Researcher: The nanobody covers a helical face and the neighbouring strands of an antibiotic biosynthesis monooxygenase from Novosphingobium. The target is: MLLVIGHLRFPAGARAGVLAALAEITRETRAEPGCLFYDFAEDVLEPDCFRVSEGWRDAEALRGHWASAHMDRFRAAREALGMSERVVTLYETAGPTEI

The starting binder is: QVQLQESGGGLVQAGGSLRLSCAASEHTDSIYFMGWFRQAPGKEREFVAAIGWKKGKKYYADSVKGRFTISRDNAKRTQYLQMSSLKPEDTAVYYCAALAKGQSGSYYDYSDYWGQGTQVTVSS

Predicted complex (target, then binder):
């Protein structure tokens, strides 16, 4: 299982467009066969920061997402919306453990 | 910071072959995938092929399966796309792409990296 955790930042004036783009990529990505979860959330203290959490079954699932048309449209949308920062970390994990 | 440099594009007649190359500018043991996307005029950019860097698993778009072969040379940080049986519909700008760790602070930051593109033109 692969875990992707991070955040994106955008200019303050772009918020409405950002929310629309995030909703679109979220809907399409959650429909991918190897997507375990795919979530964006606004940071409660930083209004221009959008946190992302992703779960992928394996490297082939992540490759499918990386190569997808909807991800490529999202790359263009991020650029057009003026994304100023993207920090995400990829973790190779054994999967979830009950706690 | 990973930088990607493509070469090998050009003009070729239908049925011909070309070999594209893409070199990464520095060592990174965090290359996850390298591959190729293409964009024809008036079309969205589309996936062509990819190779998993450590295990070498190869992936192809259906439109190029059986005609294109991707390979890598890890020591040179270089990937290659051998294109054969080229068709006019293969005409596009071809972009080298990588999913790789960039050089950043105290944790791994995996990002997309893109070359500037190389033109492939297939005449009928």
């Amino acid at each position: 299982m692969l875990l992707v955790i991070g955040h994106l930042r955008f200019p303050a004036g772009a918020r409405a467009g950002v929310l629309a783009a995030l909703a679109e990529i979220t809907r399409e990505t959650r429909a991918e066969p190897g997507c375990l979860f795919y979530d964006f959330a606004e940071d409660v203290l930083e209004p221009d920061c959008f946190r992302v959490s992703e779960g992928w079954r394996d490297a082939e699932a992540l490759r499918g997402h990386w190569a997808s048309a909807h991800m490529d449209r999202f790359r263009a949308a991020r650029e057009a919306l003026g994304m100023s920062e993207r920090v995400v970390t990829l973790y190779e994990t054994a999967g979830p453990t009950e706690i | 910071q990973v930088q990607l440099q493509e070469s090998g594009g050009g003009l070729v007649q239908a049925g011909g072959s070309l070999r594209l190359s893409c070199a990464a500018s520095e060592h990174t043991d965090s290359i996850y995938f390298m591959g190729w996307f293409r964009q024809a005029p008036g079309k969205e950019r589309e996936f062509v092929a990819a190779i998993g860097w450590k295990k070498g698993k190869k992936y192809y778009a259906d439109s190029v399966k059986g005609r294109f072969t991707i390979s890598r040379d890890n020591a040179k940080r270089t990937q290659y796309l051998q294109m054969s049986s080229l068709k006019p519909e293969d005409t596009a700008v071809y972009y080298c792409a990588a999913l790789a760790k960039g050089q950043s602070g105290s944790y791994y930051d995996y990002s997309d990296y893109w070359g500037q593109g190389t033109q492939v033109t297939v005449s009928s």

Modeller: Numbering is sequential along each chain, with no antibody scheme. All structures and binding effects here are computed, not measured. Each round changes the incumbent, the best binder so far.

Researcher: With Y32G, A50E and Y107E, how would the binder fare?

Modeller: Likely far worse, so the start stays. Binder Tyr32 in CDR1 rests on target Leu2, Ala59 and Leu90, Ala50 grazes target Arg63 and Trp66, and Tyr107 has no lasting partner. The variant has no reliable placement, and no single change can be blamed.

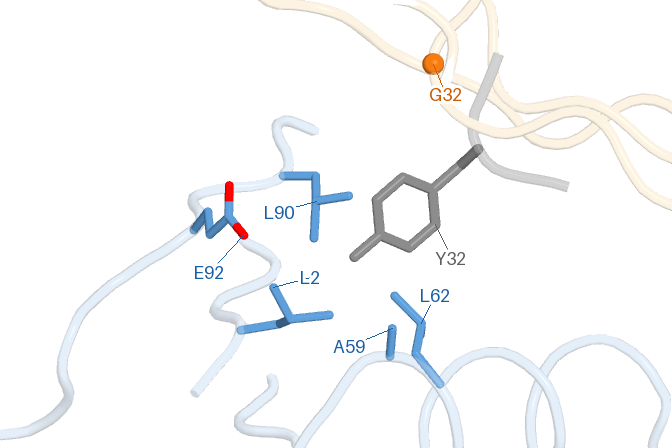
Y32G near target Leu2, Ala59, Leu62, Leu90 and Glu92, with the old side chain gray, the new orange and the target blue. Dashes in these pictures mark polar contacts in a single prediction; a bond that most other predictions lack is treated as absent in the text.

Researcher: What does Y110L do to complex formation?

Modeller: It is predicted to favour it, making this the incumbent. Leucine in CDR3 keeps tyrosine's backbone bond to target Val88 and packing on Leu90, adding contact with Val4 and a backbone hydrogen bond to Arg86. A compact hydrophobe may fit these strands better.

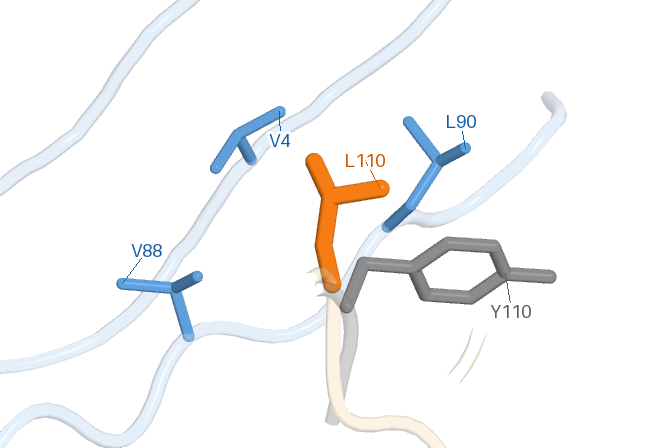
Y110L beside target Val4, Val88 and Leu90.

Researcher: What is expected from Y59M, A97F and Y108A?

Modeller: Much diminished binding is expected, so none is kept. Binder Tyr59 lies against target Glu60 and Arg63, Ala97 against Trp66, and Tyr108 brushes the strand. Phenylalanine might crowd Trp66, but without a dependable pose that is a guess.

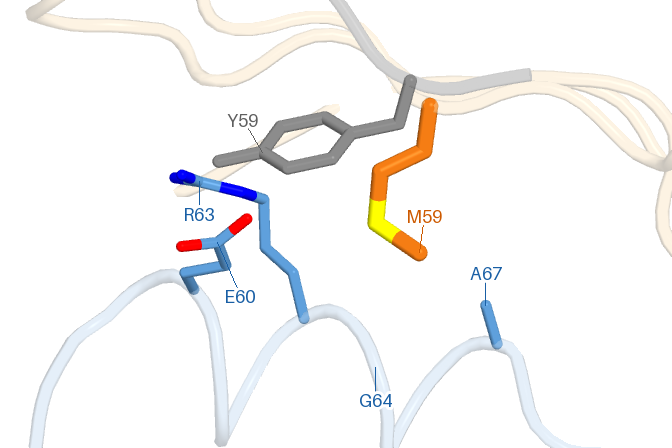
Y59M with target Glu60, Arg63, Gly64 and Ala67.

Researcher: Does Y59E weaken binding?

Modeller: The prediction says yes, and it is dropped. This CDR2 position trades ring packing on target Glu60 and Arg63 for a salt bridge to Arg63. Nearby packing increases, but binder Glu44 loses its bridge to target Arg73. The ring may be worth more than a charge placed near acidic Glu60.

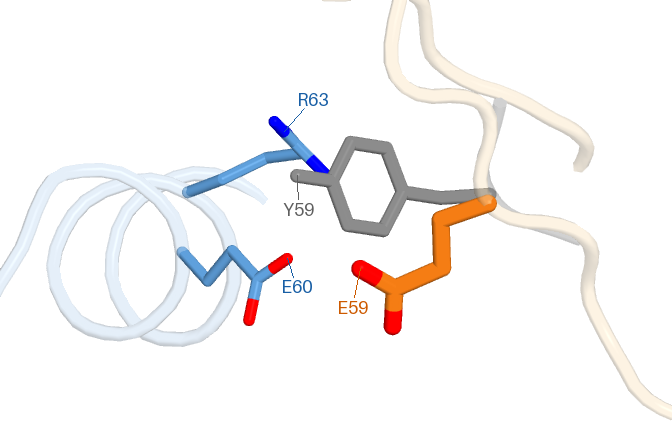
Y59E beside target Glu60 and Arg63.

Researcher: Should A50H, Y108L and D112Y increase affinity?

Modeller: No, a large decrease is expected, and the incumbent stands. Binder Ala50 and Tyr108 touch only lightly, whereas Asp112 hydrogen-bonds to target Trp66 and pairs with Arg75. Losing that charge could matter, though the changes are confounded and the pose is uncertain.

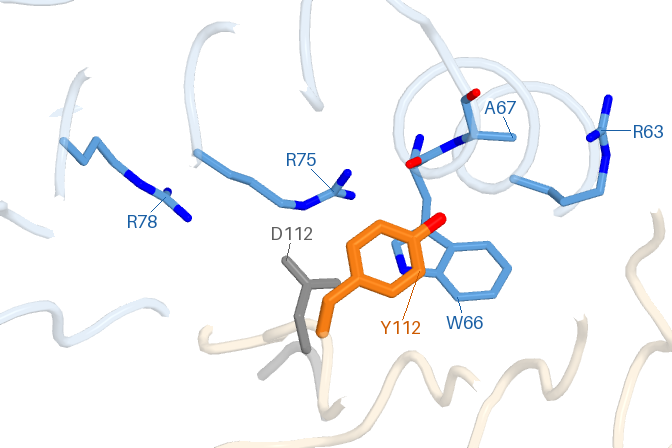
D112Y, laid onto the earlier design's pose, with target Arg63, Trp66, Ala67, Arg75 and Arg78.

Researcher: Does F33T favour or disfavour binding?

Modeller: It strongly disfavours predicted binding and is discarded. Binder Phe33 in CDR1 covers target Ala59, Arg63 and Trp66. With threonine, no convincing pose emerges, presumably because a small polar side chain cannot cover that surface.

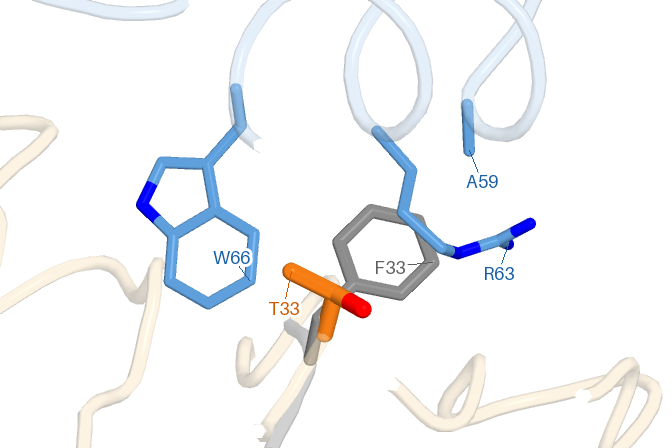
F33T with target Ala59, Arg63 and Trp66.

Researcher: How would Y32F compare with the incumbent?

Modeller: Likely worse, so tyrosine stays. Both rings lean on target Leu90, and the contacts don't explain why removing the hydroxyl hurts.

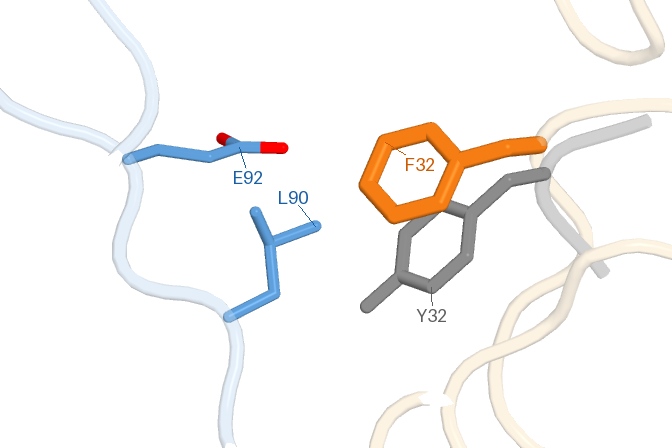
Y32F near target Leu90 and Glu92.

Researcher: What is the outlook for the complex with L99I?

Modeller: Its formation is predicted to be disfavoured, so leucine remains. Both isomers at this CDR3 position meet target Leu62 and Trp66. Branching nearer the backbone may fit less comfortably, though the contacts show no difference.

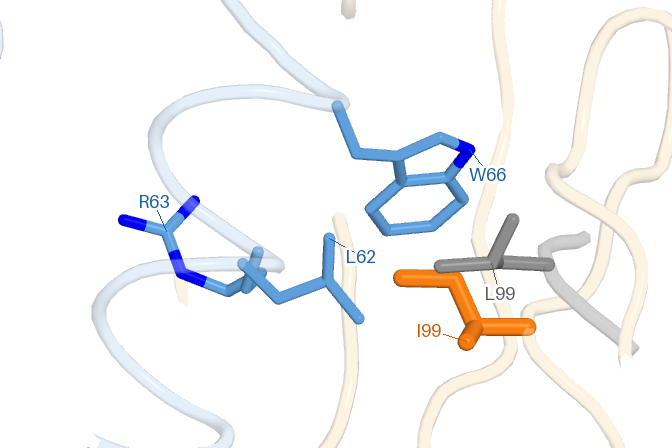
L99I with target Leu62, Arg63 and Trp66.

Researcher: What effect should D109F have?

Modeller: Essentially none is expected, and it isn't adopted. Binder Asp109 skims target Val87 and Val88, while phenylalanine settles against Val87. Polar contacts appear too, including binder Lys101 with target Glu92, yet bring no net advantage.

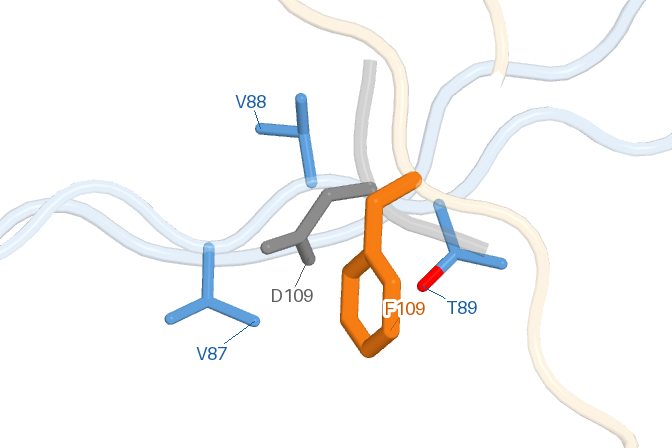
D109F beside target Val87, Val88 and Thr89.

Researcher: Does Y107G weaken binding?

Modeller: No, it is predicted to strengthen it, and is carried forward. Neither residue holds a contact with the target. Glycine might let CDR3 bend more favourably, but the contacts offer no explanation.

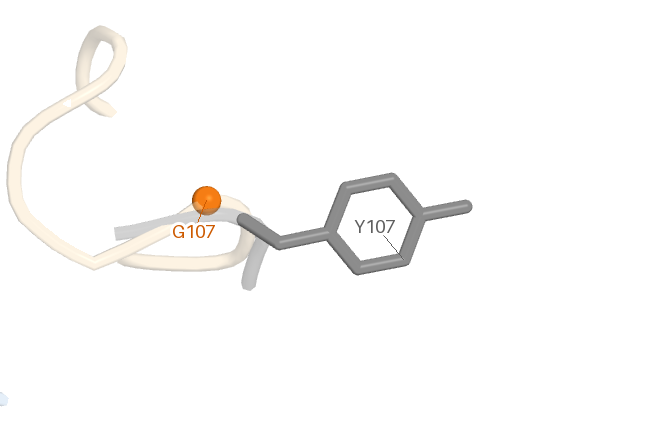
Y107G, with no target residue close enough to draw.

Researcher: Would L99F, L110H and D112T raise affinity?

Modeller: No, a decrease is expected, so all are dropped. Binder Phe99 keeps target Trp66 but loses Leu62. His110 gives up target Val4 while gaining Thr89 and a hydrogen bond to Leu90's backbone. Thr112 still bonds to Trp66 but cannot form the Arg75 salt bridge. Any of those losses could outweigh the gains, which include binder Asp109 pairing with target Arg86.

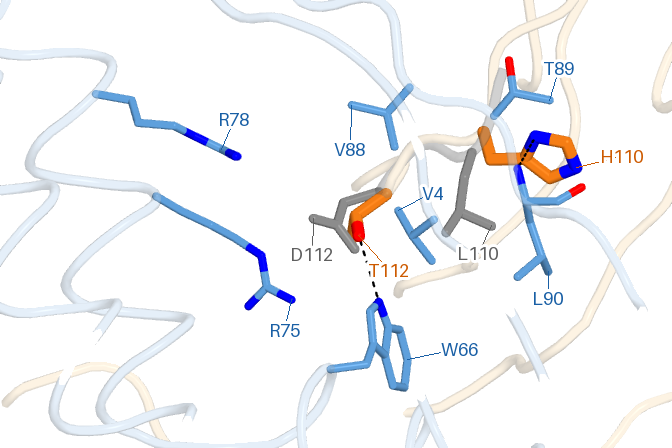
L110H and D112T with target Val4, Trp66, Arg75, Arg78, Val88, Thr89 and Leu90.

Researcher: Is D112A favourable or unfavourable?

Modeller: Strongly unfavourable for predicted binding, so aspartate stays. Alanine loses both the hydrogen bond to target Trp66 and the salt bridge to Arg75, and new contacts elsewhere don't compensate. This isolated change suggests that the acidic side chain anchors CDR3.

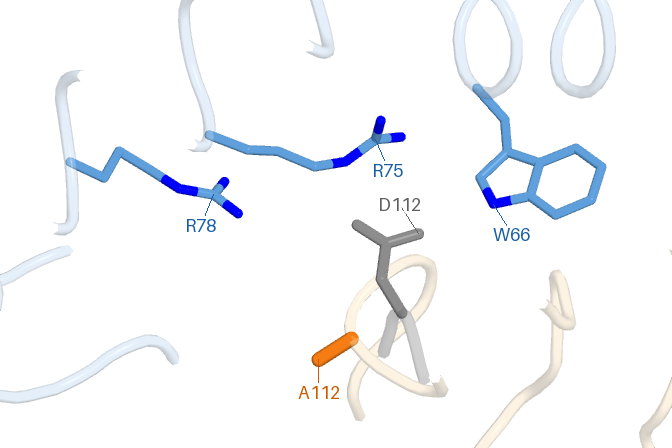
D112A with target Trp66, Arg75 and Arg78.

Researcher: How would the binder fare with Y108S?

Modeller: Likely better, and it becomes the incumbent. Tyrosine only brushes target Val88, Thr89 and Leu90, while serine hydrogen-bonds to Arg86. Binder Asp109 takes over the backbone pairing with Val88 from Leu110 and engages Thr89 and Leu90, although binder Leu99 loses target Leu62. The smaller residue may let the loop reseat along the strand.

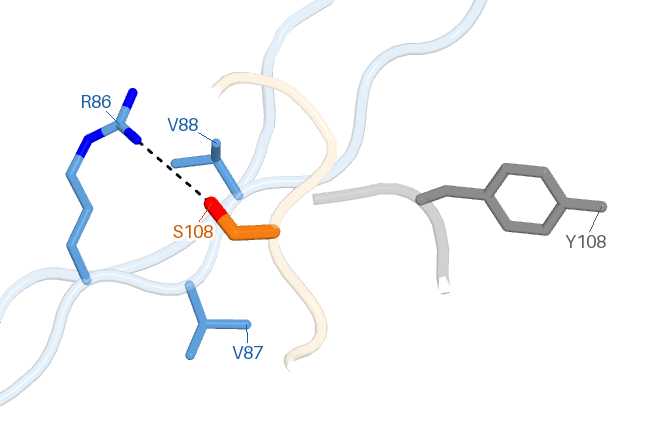
Y108S, with the old binder laid onto the new pose, near target Arg86, Val87 and Val88.

Researcher: What do Y32L, G102R and D112E do to complex formation?

Modeller: They are predicted to favour it, and all are kept. Binder Glu112 retains the salt bridges to target Arg75 and Arg78, and packs against Trp66 instead of hydrogen-bonding. Leu32 lets go of target Leu90, and position 102 stays unengaged. Binder Leu99 regains target Leu62, Lys101 pairs with target Glu92, and Ser108 bonds to Leu90's backbone as Asp109 loses its previous strand contacts. The credit belongs to the group.

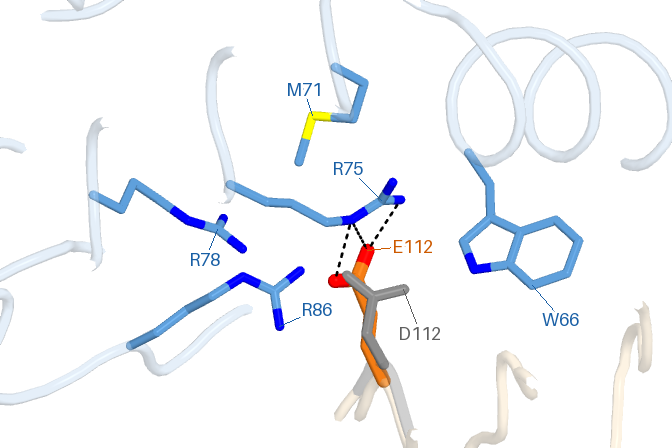
D112E with target Trp66, Met71, Arg75, Arg78 and Arg86.

Researcher: What should G35A, L99R and D109P do?

Modeller: They are expected to diminish binding sharply, so none survives. Binder Ala35 presses on target Trp66, which glycine only grazes, and Pro109 loses the hydrogen bond to target Thr89. Arg99 loses target Leu62 and brings positive charge near Arg86, possibly causing repulsion. Framework contacts shift as well.

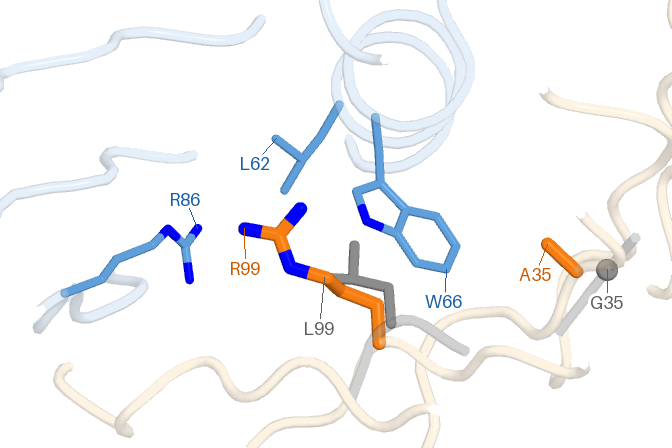
L99R and G35A with target Leu62, Trp66 and Arg86.

Researcher: Do K57Y, A97N and L99I weaken binding?

Modeller: Yes, greatly in the prediction, and the incumbent holds. Binder Tyr57 loses lysine's salt bridge to target Glu60, Asn97 loses alanine's contact with Trp66, and Ile99 keeps Trp66 but not Leu62. L99I already fared worse alone, but each change's share here is unresolved.

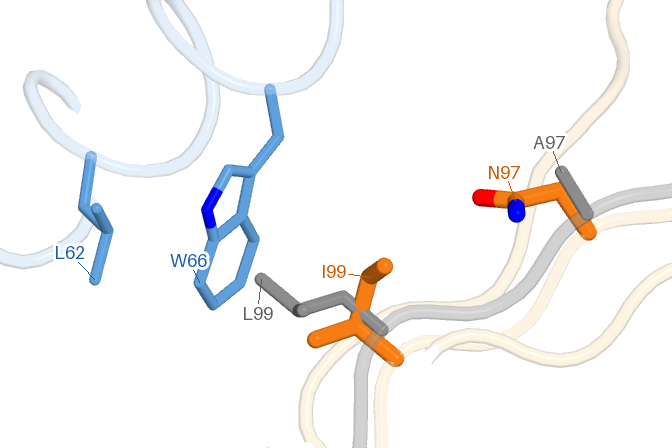
L99I and A97N with target Leu62 and Trp66.

Researcher: Which design comes out best overall?

Modeller: The one carrying Y32L, G102R, Y107G, Y108S, L110 from Y110L, and D112E. It is predicted to bind far better than the start, with a confidently modelled interface. Its sequence is: QVQLQESGGGLVQAGGSLRLSCAASEHTDSILFMGWFRQAPGKEREFVAAIGWKKGKKYYADSVKGRFTISRDNAKRTQYLQMSSLKPEDTAVYYCAALAKRQSGSGSDLSEYWGQGTQVTVSS

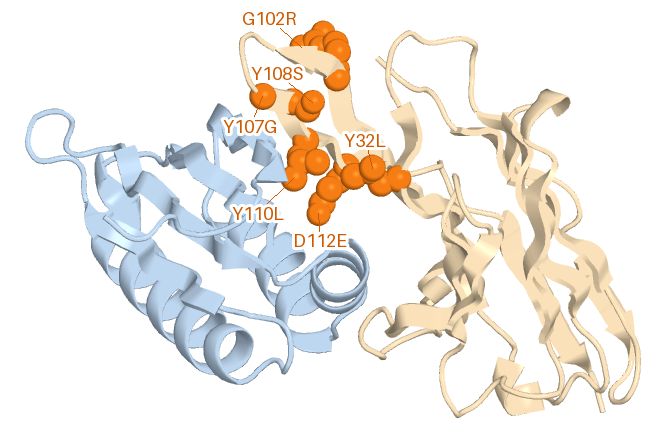
The final complex, with the target pale blue, the binder pale orange and side chains differing from the start as orange spheres.

Researcher: What does this target want from a binder?

Modeller: The predictions favour hydrophobic cover around target Trp66, with an aromatic at binder position 33 and leucine at 99, supported by Phe37 and Ala97. They favour an acid at 112 facing target Arg75 and Arg78, and tyrosine at 59 against Glu60 and Arg63. On the strands, they favour leucine at 110 against target Val4 and Leu90, CDR3 backbone pairing with Val88 and Leu90, and glycine and serine at binder 107 and 108.

Binder Glu44, Arg45, Lys57 and Lys101 complement target Arg73, Asp72, Glu60 and Glu92 respectively, though none is tested alone. The clearest things to avoid are a small polar residue at 33, stripping the acid from 112, glutamate at 59 and isoleucine at 99. Extra contacts alone do not guarantee better predicted binding.